# Nanobody replacements against a DUF1905 protein

The target is a DUF1905 domain-containing protein from Actinomycetota.

Target sequence: MWPLRARTGEGSTAVDVTGEIVHWRGPSPFHFVRLPDELAAEVAEVSRDVTYGWGMVPVDAALGATRWTTSLFPKNGGYLLPVKDVVRRTEGVDVGDVVTVSMEIRVRR

Starting nanobody, numbered sequentially along the chain: QLQLVESGGGLVQAGGSMRLSCAASRNIDDVVYGWHRQAPGKQRELVAKIFGSNNDYADSVKGRFTISRDNTKNTVYLQMNSLKVEDTAVYYCAAAGFFDNDEYWGQGTQVTVSS

Co-folded model of the target and the binder:
Amino acid sequence: MWPLRARTGEGSTAVDVTGEIVHWRGPSPFHFVRLPDELAAEVAEVSRDVTYGWGMVPVDAALGATRWTTSLFPKNGGYLLPVKDVVRRTEGVDVGDVVTVSMEIRVRR
Amino acid sequence: QLQLVESGGGLVQAGGSMRLSCAASRNIDDVVYGWHRQAPGKQRELVAKIFGSNNDYADSVKGRFTISRDNTKNTVYLQMNSLKVEDTAVYYCAAAGFFDNDEYWGQGTQVTVSS
Repeated sequence: MWPLRARTGEGSTAVDVTGEIVHWRGPSPFHFVRLPDELAAEVAEVSRDVTYGWGMVPVDAALGATRWTTSLFPKNGGYLLPVKDVVRRTEGVDVGDVVTVSMEIRVRR
Repeated sequence: QLQLVESGGGLVQAGGSMRLSCAASRNIDDVVYGWHRQAPGKQRELVAKIFGSNNDYADSVKGRFTISRDNTKNTVYLQMNSLKVEDTAVYYCAAAGFFDNDEYWGQGTQVTVSS
């Protein structure tokens, strides 16, 4: 049984992701926090029940007082959690900062 | 409103190659582009996806198919090599919103691989 999410009608619906903000070089740079390997493995185990056919895992995220919706992007056996530019500016964080993001995997309905 | 139009499909012999193109009506940076396919009597499956410089493939096509993107032409390509009869399907260009999960789909192009 996956300990981060209860399977009985009560349970933790959010987990913390702590990591360094990195950016993705390209024509449209994005900022991410990479999930720790242990959490990424747990996400991969549940992803077949929640993904929408692209291998991405929908989540609700929060940093400080700011909330946003996004999807975990699979990469190199793990996951990246995107951080919108408005969130980064509002919370005053940037590349190189270590942050803790609360995330909750959304169940497809 | 993102519109996707596929081209390049048709009939090809097993062992052959074909390149599919997907013209996007505008450049949208916060989407994942992909190719899906649906063979007769089967469920639609993701074949390849691309976001920025990152790409990923279904196991059944790894080493044979290559997805790429030309940002100057707003076009996504699928290069298909070493084609097999089992690759016969309607191929759909698609995009999925990275932040809001909206999906955009082309109308599909038929690829038929003859033995």

All structures here are computed, so every effect on binding is a prediction, not a measurement.

## F99->I

What does isoleucine do at position 99 of the binder's CDR3?

The modelled interaction gets weaker. F99 lies against target F30, T70, P82 and K84, with a backbone hydrogen bond to T69. The variant has no reliable pose, but a smaller, branched side chain may cover this broad patch poorly.

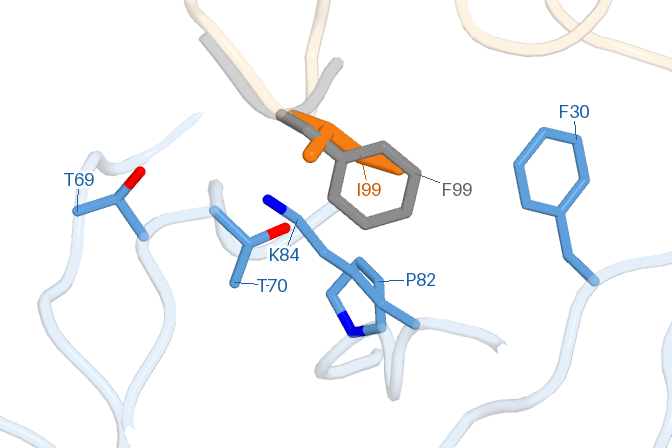
F99->I, with the old side chain gray, the new one orange, and target F30, T69, T70, P82 and K84 blue. Dashes in these pictures mark polar contacts in a single prediction; the text follows the consensus of the predictions, so the two can differ.

## G34->P

What happens with proline at this CDR1 position?

Predicted binding weakens. G34 only grazes target W54, and the variant cannot be placed with confidence. Proline may distort the binder's backbone here.

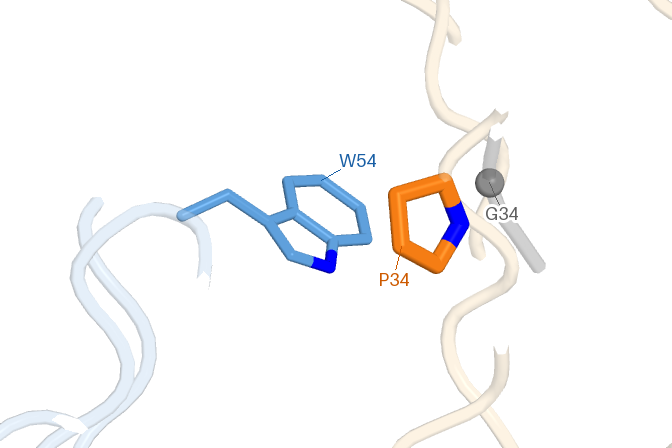
G34->P beside target W54.

## F51->S

How does serine fare in CDR2?

It weakens the modelled interaction. F51 rests against target W24, F30 and F73. The new pose is uncertain, but serine is probably too small and polar for this aromatic cluster.

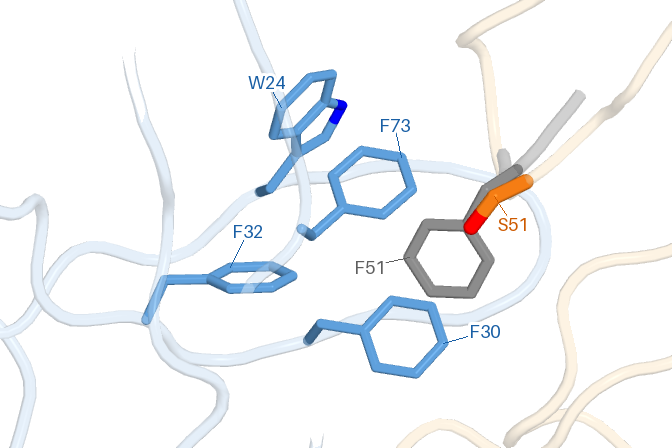
F51->S with target W24, F30, F32 and F73.

## A96->M

Does a longer side chain at this CDR3 position matter?

Predicted strength stays about the same. Methionine keeps alanine's contact with target W54 and also reaches M56, without evident benefit. The parent sequence, meaning the best design so far, keeps alanine.

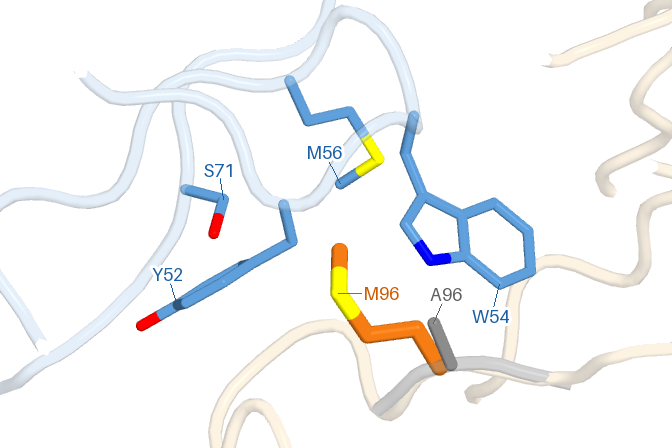
A96->M near target W54 and M56.

## A94->L

What comes of leucine at the base of CDR3?

The modelled interaction hardly changes, and A94 stays. Leucine adds target G53 to the existing W54 contact. Elsewhere, binder F51 gains target F32 while binder F98 loses it, and binder F99 loses target F30. These shifts may cancel out.

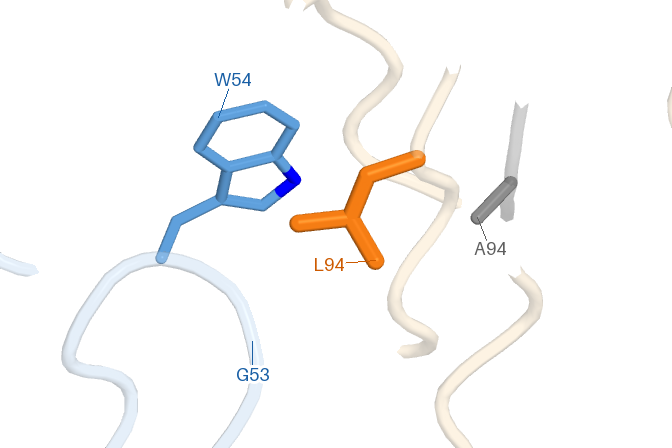
A94->L beside target G53 and W54.

## N101->T

How does threonine compare with asparagine in CDR3?

The two are about level in predicted binding, so N101 remains. Its hydrogen bond to target S71 disappears with threonine, but one forms between binder E103 and target W54, perhaps compensating.

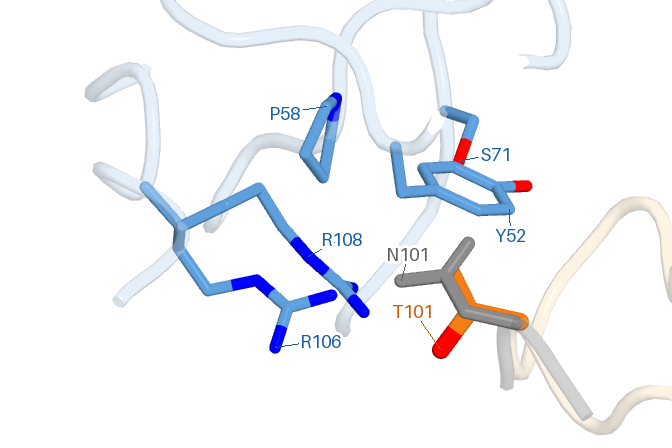
N101->T with target Y52, S71 and R108.

## F51->R

What if position 51 holds arginine?

The result is a weaker modelled interaction, with no dependable pose. A charged group plausibly suits the rings of target W24, F30 and F73 less well than phenylalanine does.

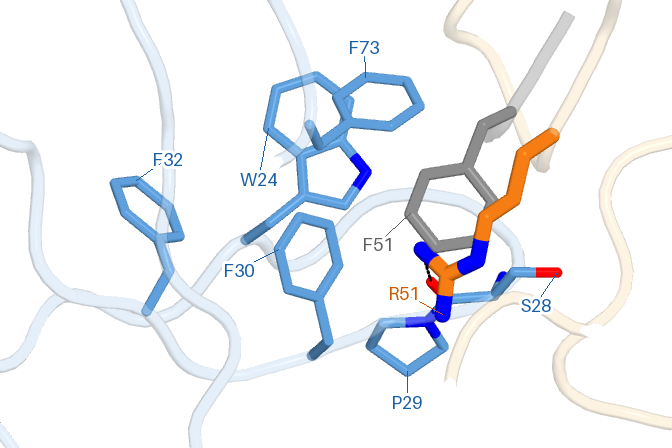
F51->R among target W24, F30, F32 and F73.

## F99->L

How does leucine perform at position 99?

Predicted affinity drops, and the binder's placement is uncertain. Like isoleucine, leucine is hydrophobic but lacks the flat ring, which may be needed to span target F30, T70, P82 and K84.

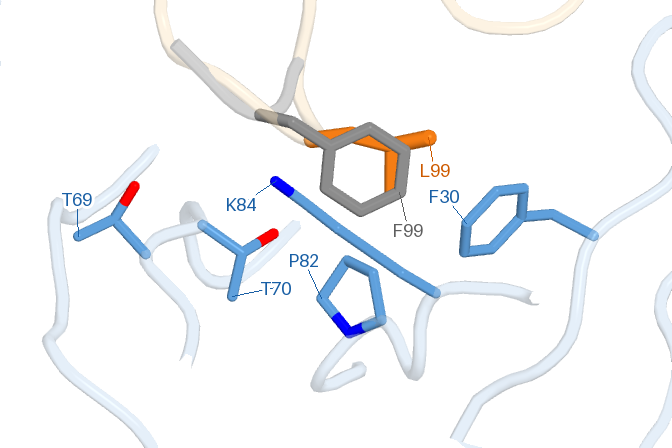
F99->L with target F30, T69, T70, P82 and K84.

## E103->I

What follows from making this CDR3 residue hydrophobic?

Modelled binding is much as before, and E103 is retained. Glutamate only brushes target Y52 and W54, whereas isoleucine settles against Y52. Binder F99 meanwhile trades target F30 for W68.

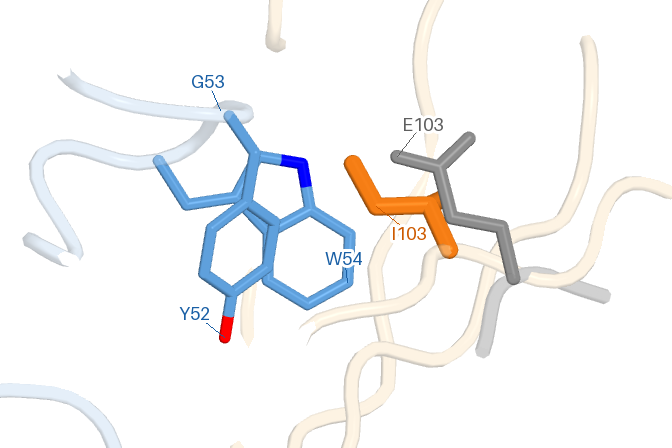
E103->I near target Y52, G53 and W54.

## N54->R

What does arginine do at binder position 54 in CDR2?

The modelled interaction becomes weaker. Asparagine sits against target F73, while the variant has no trustworthy pose. Extra bulk or repulsion from nearby target K75 could be responsible.

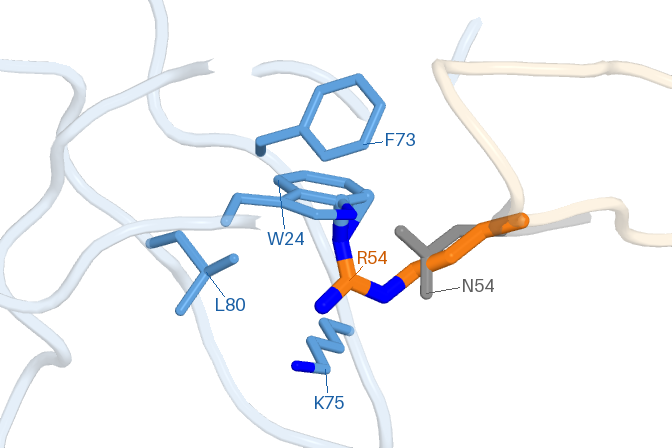
N54->R with target W24, F73, K75 and L80.

## F98->L

How does leucine perform at position 98 in CDR3?

The modelled interaction gets stronger, and this variant becomes the parent sequence. F98 touches target F32, M56, F73 and P82. Of these, leucine keeps only P82, but it gains target F30 and a backbone hydrogen bond to T70, and preserves the backbone pairing with S71.

Binder F99 now also reaches target W68 and V83, and binder E103 hydrogen-bonds to target W54. The smaller side chain may let the whole loop sit more snugly along the target's strand.

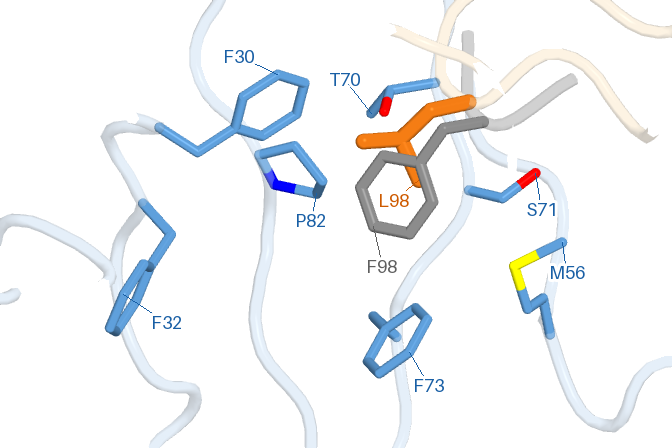
F98->L with target F30, F32, M56, T70, S71, F73 and P82.

## G34->Q

What happens with glutamine at position 34?

Predicted binding is far weaker than for the new parent sequence, and no reliable pose emerges. Together with the proline step, this suggests that the spot beside target W54 needs glycine's small size or backbone freedom.

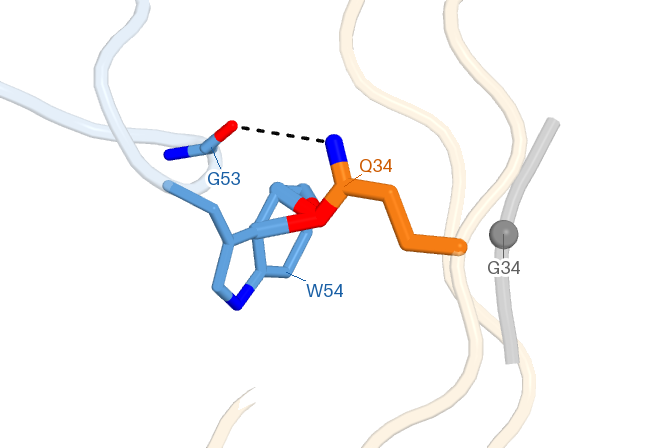
G34->Q beside target G53 and W54.

## F99->L alongside L98

What does leucine at 99 do now that its neighbor is also leucine?

It again weakens the modelled interaction and leaves the pose in doubt. In this parent sequence F99 spans target F30, W68, T70, P82, V83 and K84, and its ring appears to matter with either neighbor.

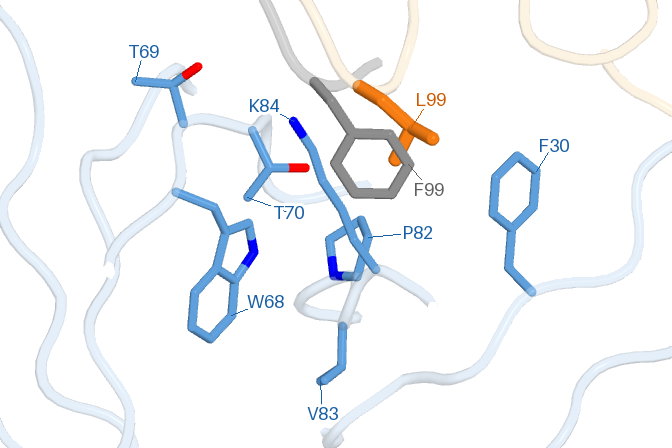
F99->L with target F30, W68, T70, P82, V83 and K84.

## A95->V

Does valine at this CDR3 position make a difference?

Modelled strength is essentially unchanged, so A95 stays. Both residues merely skim target W54. Binder L98 is still in place, and binder F51 and N54 lose contact with target W24 at no apparent cost.

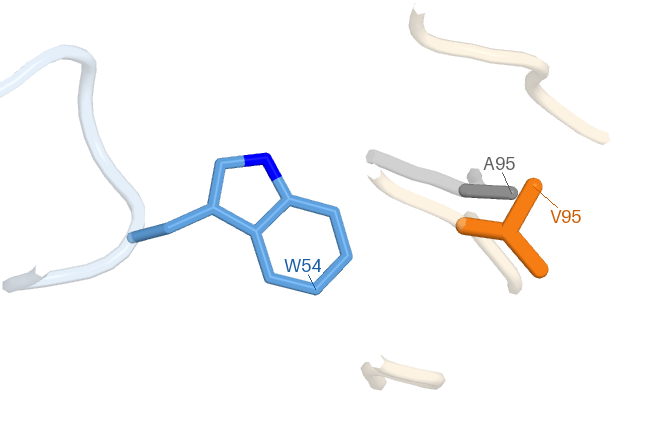
A95->V near target W54.

## F51->L

What if position 51 holds leucine?

The modelled interaction becomes far stronger, and the replacement joins L98 in the parent sequence. Leucine meets target W24, F30 and F73 just as phenylalanine does, while binder N54 loses a hydrogen bond to target K75. These contacts do not explain so large a gain. Given the serine and arginine steps, the cluster seems to prefer a hydrophobic partner, and leucine's shape may fit it more easily than a ring.

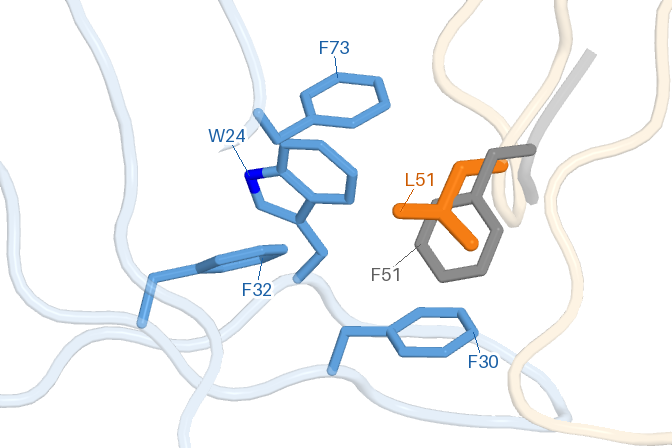
F51->L among target W24, F30, F32 and F73.

## A96->F

How does phenylalanine fare at position 96?

Predicted binding strengthens, and F96 is carried forward. Where alanine touches only target W54, the ring also covers M56 and S71. Binder N54 regains its hydrogen bond to target K75, and binder N101 exchanges one with target R106 for one with the T70 backbone.

Methionine also reaches target M56, without benefit, so the rigid, broad ring may be what counts. That comparison is tentative because the parent sequences differ.

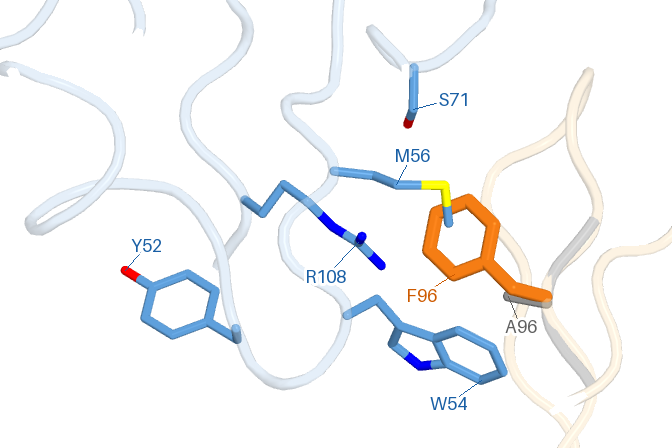
A96->F with target W54, M56 and S71.

## A95->E

What comes of glutamate at position 95?

The modelled interaction is much weaker. Like alanine, glutamate scarcely meets target W54, but the binder shifts: its L51 loses target W24 and its L98 loses target F30. Since valine is tolerated, glutamate's charge or length may disturb how the loops are held.

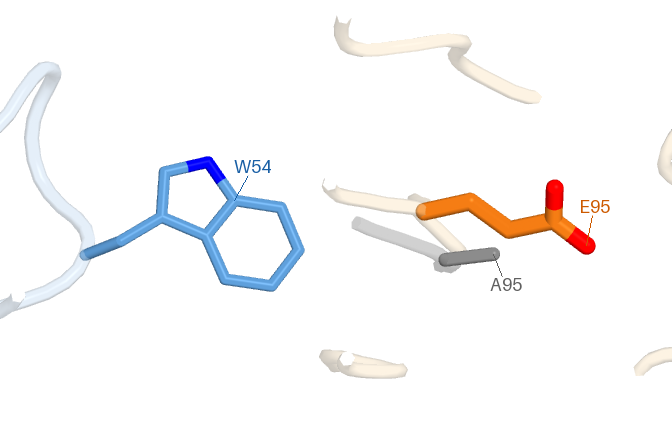
A95->E near target W54.

## D56->Y

What does tyrosine do at binder position 56 in CDR2?

Predicted binding weakens sharply, and D56 is kept. Aspartate lightly touches target F73 and K75, whereas tyrosine makes no consistent target contact, although binder V32 gains one with target F73. Lost charge attraction to target K75 is a possible cause, but the contacts leave the size of the drop unexplained.

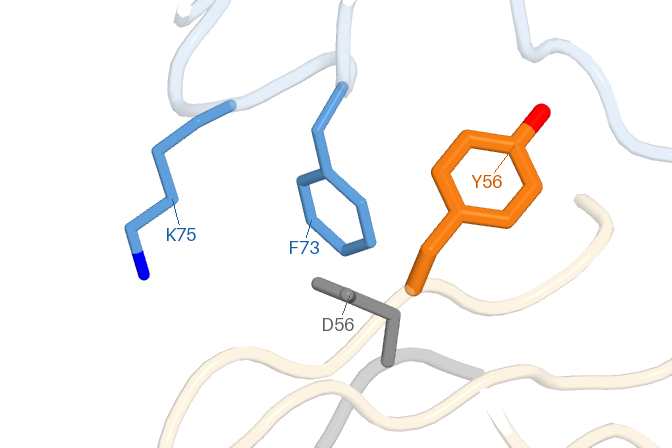
D56->Y beside target F73 and K75.

## F51->L/A96->F/F98->L

The best design overall combines these three replacements. Its modelled interaction is far stronger than that of the starting nanobody, and its interface is predicted with confidence.

Final sequence: QLQLVESGGGLVQAGGSMRLSCAASRNIDDVVYGWHRQAPGKQRELVAKILGSNNDYADSVKGRFTISRDNTKNTVYLQMNSLKVEDTAVYYCAAFGLFDNDEYWGQGTQVTVSS

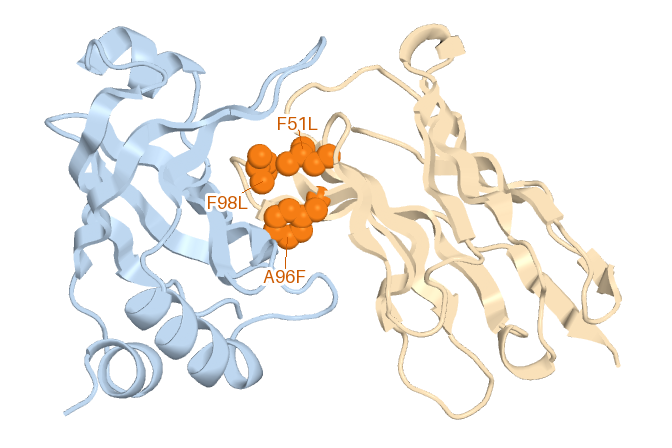
The whole final complex, with the target pale blue, the binder pale orange and the F51->L/A96->F/F98->L side chains as orange spheres.

What does this target want from a binder?

The predictions favor hydrophobic side chains whose shape suits each patch. Binder position 51 does best with leucine against target W24, F30 and F73, and position 98 with leucine against target F30 and P82. Phenylalanine is favored at binder position 96, over target W54, M56 and S71, and at 99, across target W68, T70, P82, V83 and K84.

Binder V32, H36, L46, K49 and A94 join F96 around target W54. Polar residues complete the modelled interface, with hydrogen bonds from binder K49 and E103 to target W54, from binder N54 to target K75, and from binder N101 to target T70 and S71.

The predictions argue against serine or arginine at binder position 51, arginine at 54, and leucine or isoleucine at 99. They also favor keeping binder G34, a small uncharged residue at 95, and D56. These make little contact with the target, yet glutamine, glutamate and tyrosine, respectively, cause the largest losses in predicted binding.